# Substitutions in an antibody Fv directed at 7,8-dihydroneopterin aldolase

The target was 7,8-dihydroneopterin aldolase, a folate biosynthesis enzyme, from Cyanophyceae.

Target sequence: MTSTTPDLDAIEISGIRCYGYTGYFPEEQVLGQWFEVDLTIWMDLSVTGSDDQLENTLNYADVVERVTNLLETSRFKTIEKLNAVVIEAVLAFDPVQKVHSRLVKVSPPIPRFEGSIAIAMTRTKGGPA

Starting Fv: VH: EVKLEESGGGLVQPGGSMKLSCAASGFTFSDDLMNWVRQSPEKGLEWVAEILNKALNYAIYYAESVKERFTILRDDSKSSVYLQMNSLRAEDTGIYYCSRMYYVGGFVAGFGMPVWGAGTTVTVSS VL: DIQMTQSPTSLSASVGETVTITCRTSENRLYKLTWYQQKQGKSPQVLVYNAIKLKDGVPSRFSGSGSGTQYSLKINSLQPEDFGTYYCQHYNSKTITFGGGTKLEIK

Folding the sequences together gives this model.
């Protein structure tokens, strides 16, 4: 009779670091820069935890490969758009119910700036509507 | 056709002063970030100073070794950058290059210096 | 300030050999690393920026790699025109720092 399980389990994938070409200016898209993505992926892990079968869980190697490809090949003007595309790609994996993605320009091409610029976004499959 | 041409080098006594000039042509000088870099046979390349553009409030940075002795200046109307060197020491001897770092649309292109002059030689000797 | 250590200081190699020059930094958050080639009697020329990106017109036998605190410039199939001195350079909020240089002599 447990009607609600408010706490979904999560897979955390940190440190997806890629050289990518998303940026507002044409020179930025030609020269590129380093990006990093950290993901939190919410899904039900109870089946895999009980039967120890790989086919019943998310293949996180495939997630990393898909996100890496998006970072390396995309040429959007904004990291907001890139991060939205990353999230949609991760949500497209069948068991995934919710994704948080933190996308970072690790060393933005800003004169004398030592920091980073990040965008963090969270989406639920089928509907934050 | 982008060119940087340094002048003003020569022989000077320790403790003396000298002013180097760098004239730019073939590009929009006022948009760029300008640098002085020196080279000695013993030490190789050593960054000396940078002056940013008008959009970045002409901010100025110096290597610690020259701070308070050297002054970098720019004159956008003359497409020129200058280096006033005071209290010169033997270790200031070298070839002095001016160089540019591209600034386009609010960012530096590649954080390197793609254009250098041919250099002007400064010799500080007793 | 960022410390930069470039090795080897000098290197002799034959045409056709592959050589690697390294640059080590004191801080591992930096990806603003540039490689230069300087031929004798000339000013430096950019080869690689952002550690890995070849400047347009640079032969593909040059490559940059690395991350964190260690960076490498590799020259495959060394050619006679590759002799000269190579420098790494790092840019940060306070300073611009060059490595000590690597003199490459072709036998």
């Amino acid at each position: 009779m447990t009607s609600t399980t408010p706490d979904l389990d999560a897979i955390e994938i940190s440190g997806i670091r890629c050289y990518g070409y998303t940026g507002y200016f044409p020179e930025e898209q030609v020269l590129g820069q380093w990006f990093e993505v950290d993901l939190t992926i919410w899904m039900d892990l109870s089946v895999t935890g009980s039967d120890d079968q790989l086919e019943n869980t998310l293949n996180y190697a495939d997630v990393v490969e898909r996100v890496t490809n998006l970072l390396e090949t995309s040429r959007f003007k904004t990291i907001e758009k890139l991060n939205a595309v990353v999230i949609e790609a991760v949500l497209a994996f069948d068991p995934v119910q919710k994704v948080h993605s933190r996308l970072v320009k690790v060393s933005p091409p800003i004169p004398r700036f030592e920091g980073s610029i990040a965008i963090a976004m969270t989406r639920t499959k089928g509907g934050p509507a | 056709e982008v060119k940087l041409e340094e002048s003003g080098g020569g022989l000077v006594q320790p403790g003396g002063s000298m002013k180097l000039s760098c004239a730019a042509s073939g590009f929009t000088f006022s948009d760029d970030l300008m640098n002085w870099v020196r080279q000695s046979p013993e030490k190789g390349l050593e960054w000396v100073a940078e002056i940013l553009n008008k959009a970045l409030n002409y901010a100025i940075y110096y290597a610690e070794s020259v701070k308070e002795r050297f002054t970098i200046l720019r004159d956008d109307s003359k497409s020129s950058v200058y280096l006033q060197m005071n209290s010169l020491r033997a270790e200031d001897t070298g070839i002095y290059y001016c160089s540019r770092m591209y600034y386009v649309g609010g960012f530096v292109a590649g954080f390197g210096m793609p254009v250098w002059g041919a250099g002007t030689t400064v010799t500080v000797s007793s | 300030d960022i410390q930069m250590t470039q090795s080897p200081t000098s290197l002799s190699a034959s045409v056709g050999e592959t050589v690697t020059i390294t640059c080590r930094t004191s801080e591992n958050r930096l990806y603003k690393l540039t490689w230069y080639q300087q031929k004798q009697g000339k000013s430096p020329q950019v080869l690689v920026y952002n550690a890995i990106k070849l400047k347009d017109g640079v032969p593909s036998r040059f490559s940059g790699s690395g991350s964190g605190t260690q960076y490498s410039l590799k020259i495959n199939s060394l050619q006679p025109e590759d002799f000269g001195t190579y420098y790494c350079q790092h840019y940060n909020s306070k300073t611009i720092t060059f490595g000590g240089g690597t003199k490459l002599e072709i036998k």

The site combined a loop running from Val106 to Glu114, a helical patch including Glu27, Glu28 and Leu31, and strands bearing Arg17, Tyr19 and Trp34. H: and L: mark the binder's heavy and light chains, each numbered sequentially, and unprefixed residues belong to the target. All structures and effects were computed, not measured in a laboratory.

## 1. H:V108L

In CDR-H3, H:Val108 packed against Pro111 and formed a backbone-to-backbone hydrogen bond with Pro109. The leucine candidate outperformed the starting design in silico and became the working design. Leucine kept both interactions and also packed against Pro109, although L:Tyr91 lost a hydrogen bond to Arg112. The longer side chain probably covered the nonpolar proline rings more fully.

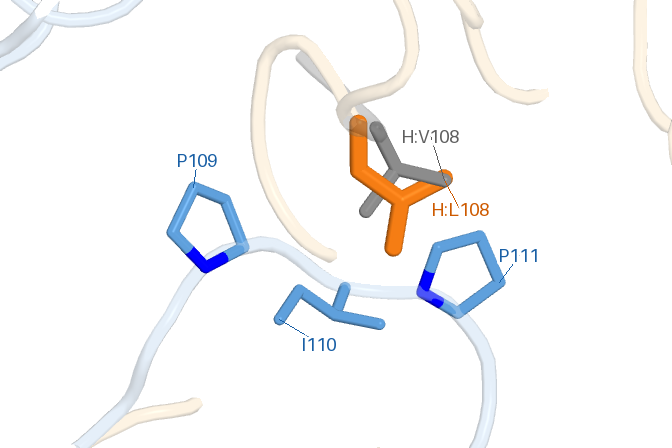
H:V108L beside Pro109, Ile110 and Pro111, with the old side chain gray, the new one orange and target residues blue. In every panel, a dashed line is a polar contact in that particular model; the text follows the consensus of the predictions, so the two can differ.

## 2. L:N92G

L:Asn92 in CDR-L3 only grazed Arg112 and Glu114. Glycine was expected to enhance affinity and was carried forward. Its backbone hydrogen-bonded to Arg112, and H:Phe111 gained packing on Ser107, while L:Ser93 stopped packing on Arg112. Glycine's flexibility may have let the loop turn its backbone toward the arginine.

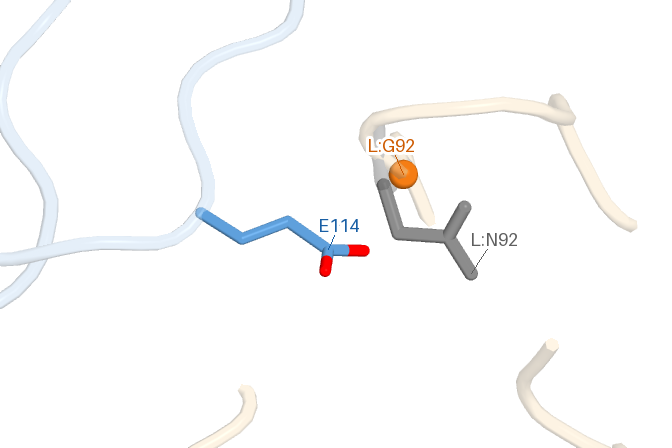
L:N92G with Glu114.

## 3. H:F111I

H:Phe111 in CDR-H3 rested against Ser107 and Pro109. With isoleucine, the candidate underperformed by a wide margin in silico and was dropped. The new residue made no stable contact, and the light chain lost interactions with Leu31 and Gly32. A short, branched side chain apparently could not fill the ring's place.

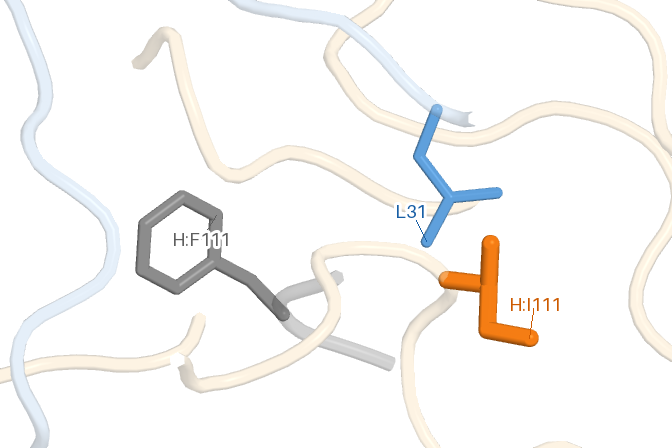
H:F111I near Leu31, with the earlier binder superimposed on the new pose.

## 4. H:E50R

H:Glu50 in CDR-H2 formed a salt bridge with Arg112. Reversing its charge was expected to reduce affinity sharply, so glutamate stayed. No reliable binding pose emerged, plausibly because an attraction had become a repulsion between two bulky, positive side chains.

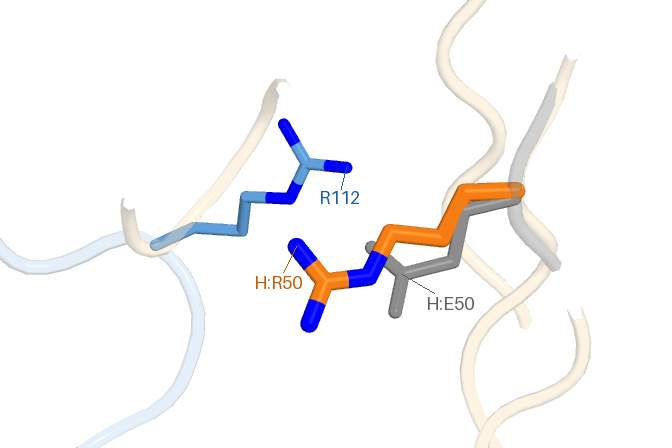
H:E50R near Arg112, with the candidate superimposed on the earlier design's pose.

## 5. L:N50E

L:Asn50 in CDR-L2 packed against Tyr19 and hydrogen-bonded to it and to the Gly32 backbone, while its own backbone bonded to Trp34. The glutamate candidate greatly underperformed the working design in silico and was rejected. The Tyr19 packing and Trp34 bond survived, but the other hydrogen bonds disappeared, as did light-chain packing on Leu31. Glutamate is longer and lacks asparagine's side-chain hydrogen bond donor, which probably made it a poor match here.

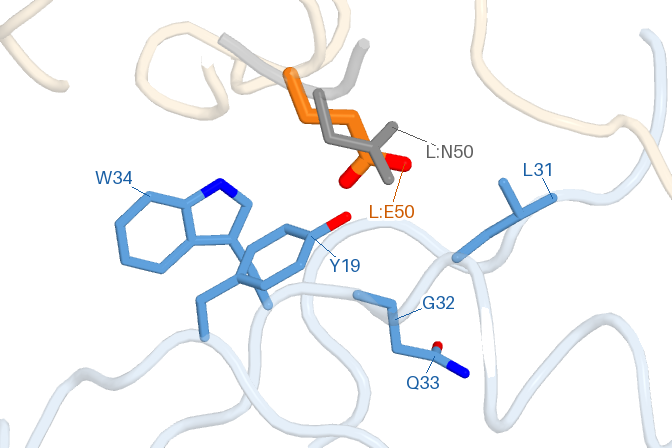
L:N50E among Tyr19, Leu31, Gly32, Gln33 and Trp34.

## 6. H:L33Y

H:Leu33 in CDR-H1 touched Pro111. Tyrosine performed about equally in silico, and leucine was retained. The ring also packed against Pro111, while CDR-H3 gained some contacts and lost others. Either side chain seemed adequate against this proline.

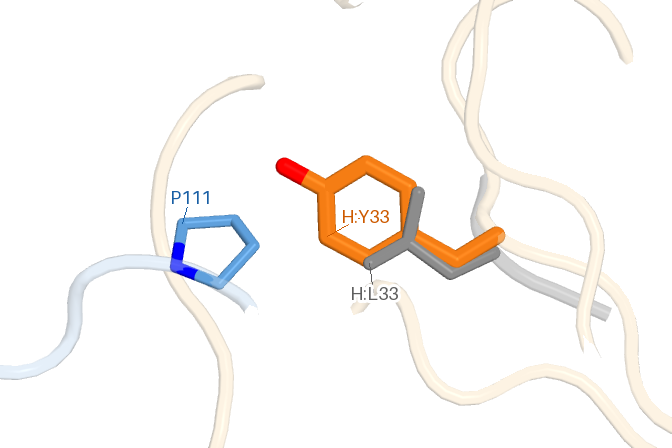
H:L33Y beside Pro111.

## 7. L:Y91T

L:Tyr91 in CDR-L3 lay against Pro111 and Arg112 and hydrogen-bonded to the Arg112 backbone. A large reduction in affinity was expected with threonine, which was not adopted. It held no consistent contact with the target. Although it also carries a hydroxyl, threonine presumably lacked the reach and flat surface of tyrosine.

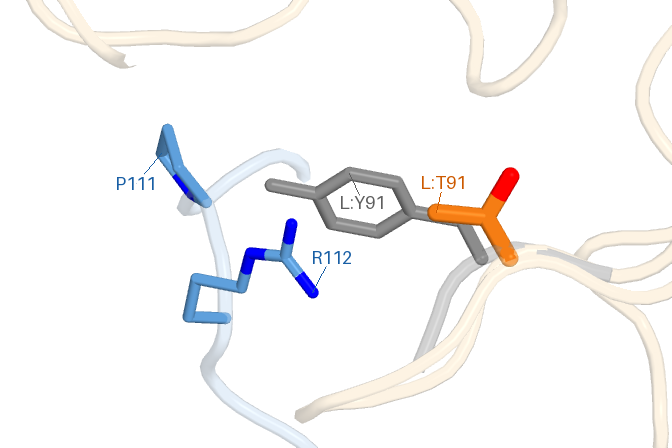
L:Y91T with Pro111 and Arg112.

## 8. H:F111Y

This substitution added a hydroxyl to the ring that packed on Ser107 and Pro109. The candidate underperformed in silico and was set aside. Tyrosine still touched Ser107 and hydrogen-bonded to the backbones of Ser107 and Pro108, but it no longer packed on Pro109. The polar bonds apparently did not compensate for the lost nonpolar fit.

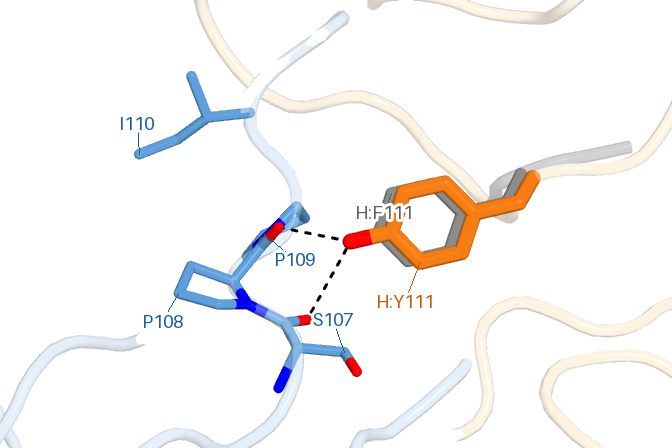
H:F111Y beside Ser107, Pro108, Pro109 and Ile110.

## 9. H:F111L

Leucine replaced the same ring over Ser107 and Pro109. It was expected to reduce affinity, though less than isoleucine, and the working design stood. Leucine packed against Leu31 instead, and the light chain again lost interactions with Leu31 and Gly32. Hydrophobicity alone seemed insufficient without phenylalanine's size and shape.

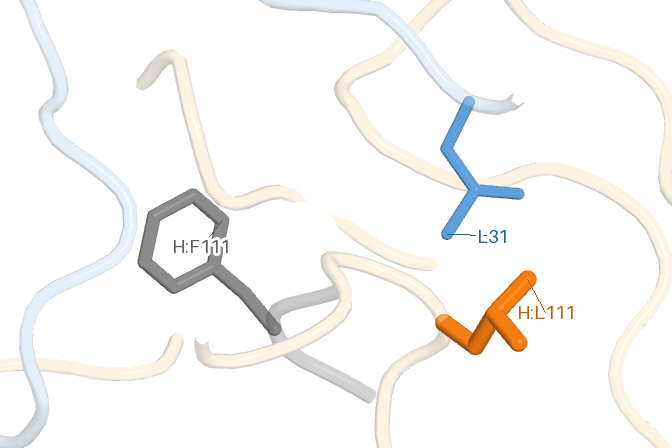
H:F111L near Leu31, with the earlier binder superimposed on the new pose.

## 10. H:A109V

H:Ala109 in CDR-H3 made only marginal contact with Glu27 and Leu31. Valine outperformed alanine in silico, and this candidate became the working design. The larger side chain packed against Glu27, probably closing a small gap beside the helix.

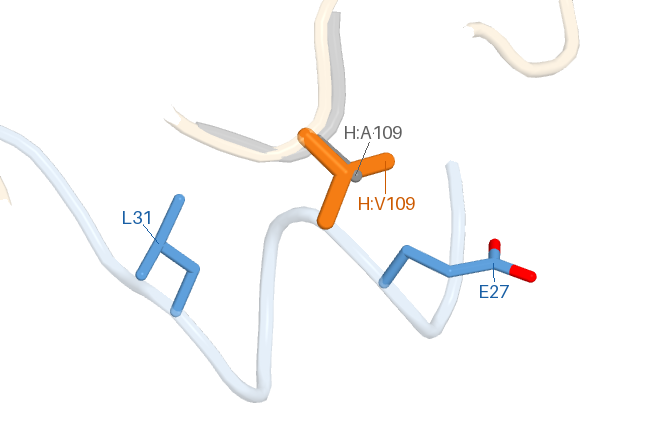
H:A109V with Glu27 and Leu31.

## 11. H:Y103W

H:Tyr103 in CDR-H3 packed against Pro111. Tryptophan was expected to leave affinity essentially unchanged and was not taken up. It met the same proline and found no new partner, suggesting that a single ring already sufficed.

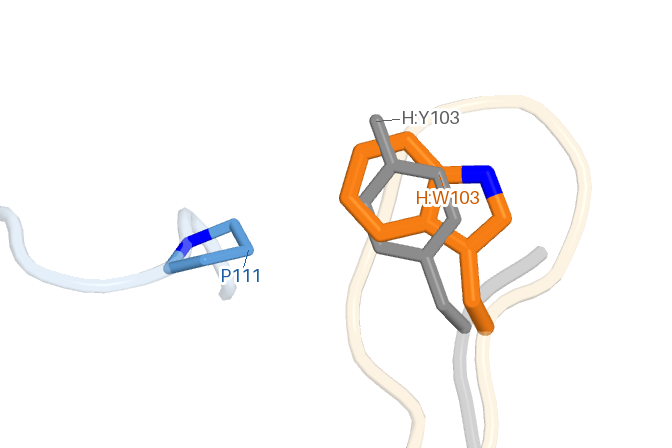
H:Y103W beside Pro111.

## 12. H:F107I

H:Phe107 in CDR-H3 contacted Phe25, Glu28 and Pro109. The isoleucine candidate roughly matched the working design in silico, so phenylalanine remained. Isoleucine preserved the same contacts, implying that nonpolar bulk could serve here without an aromatic ring.

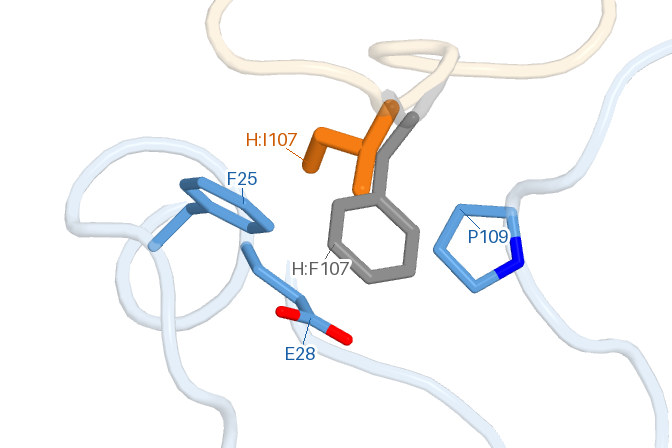
H:F107I with Phe25, Glu28 and Pro109.

## 13. H:F111K

A flexible, charged lysine took the place of the phenylalanine lying on Ser107 and Pro109. Affinity was expected to fall, and the candidate was discarded. Lysine hydrogen-bonded to Ser107 and the Pro108 backbone, while L:Lys32 lost its bond to the Phe113 backbone. Like the other replacements here, it gave up Pro109 packing, a likely shared reason for their underperformance.

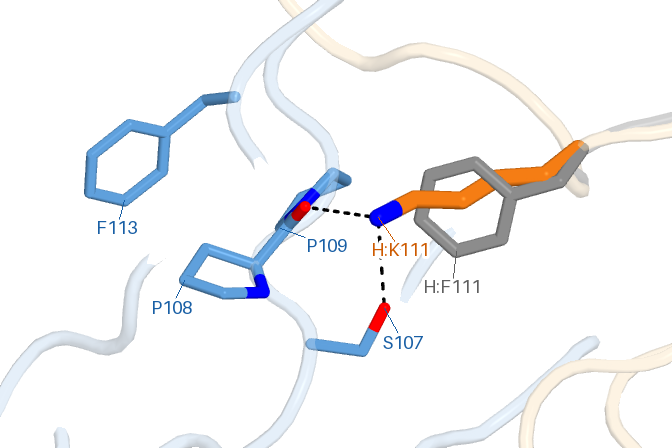
H:F111K with Ser107, Pro108, Pro109 and Phe113.

## 14. L:Y31I

L:Tyr31 in CDR-L1 packed against Arg17, Trp34 and Val106 and hydrogen-bonded to Arg17. Isoleucine made no clear difference in silico and was not carried forward. It kept the Trp34 and Val106 packing but lost Arg17, which suggested that the arginine contact contributed little.

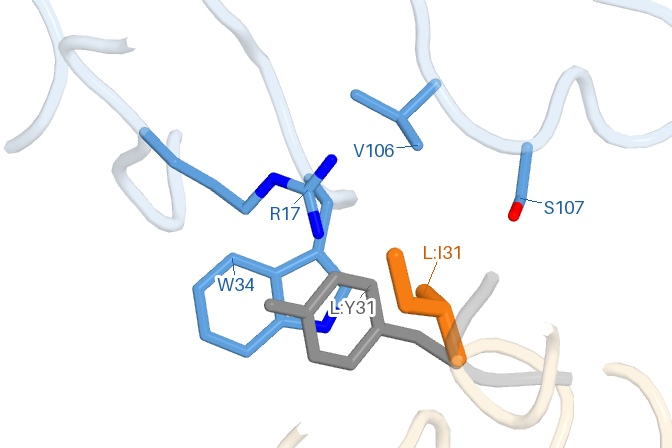
L:Y31I among Arg17, Trp34, Val106 and Ser107.

## Final design and preferences of the site

The best design, H:V108L + H:A109V + L:N92G, far outperformed the starting Fv in silico, although confidence in its modelled interface was only moderate.

Final Fv: VH: EVKLEESGGGLVQPGGSMKLSCAASGFTFSDDLMNWVRQSPEKGLEWVAEILNKALNYAIYYAESVKERFTILRDDSKSSVYLQMNSLRAEDTGIYYCSRMYYVGGFLVGFGMPVWGAGTTVTVSS VL: DIQMTQSPTSLSASVGETVTITCRTSENRLYKLTWYQQKQGKSPQVLVYNAIKLKDGVPSRFSGSGSGTQYSLKINSLQPEDFGTYYCQHYGSKTITFGGGTKLEIK

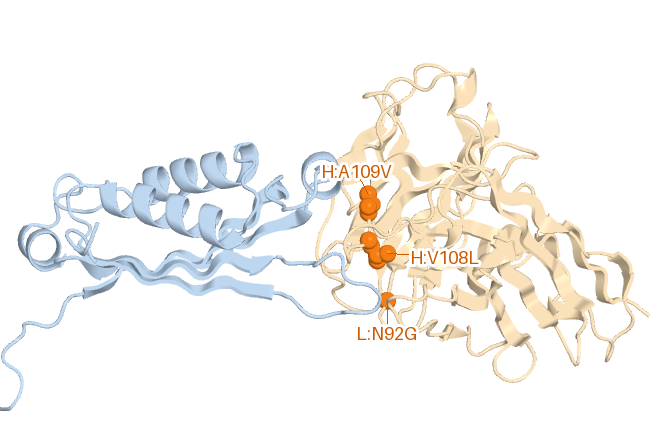
The whole final complex, with the target pale blue, the binder pale orange and side chains differing from the start as orange spheres.

The predictions favored a binder that covered the target's prolines with nonpolar side chains and surrounded Arg112 with complementary partners. Around Pro109, this meant phenylalanine at H:111 and leucine at H:108, with valine at H:109 reaching Glu27. Arg112 was best served by the negative charge of H:Glu50, the ring and hydroxyl of L:Tyr91, and the backbone of L:Gly92. Beside Tyr19 and Gly32, the neutral amide of L:Asn50 was preferred. H:33, H:103, H:107 and L:31 each tolerated the one bulky hydrophobic or aromatic alternative tried, without gain.

The predictions argued against a positive charge facing Arg112, a longer acidic side chain at L:50, a small residue at L:91, and trading the Pro109 packing of H:Phe111 for an aliphatic side chain or extra hydrogen bonds.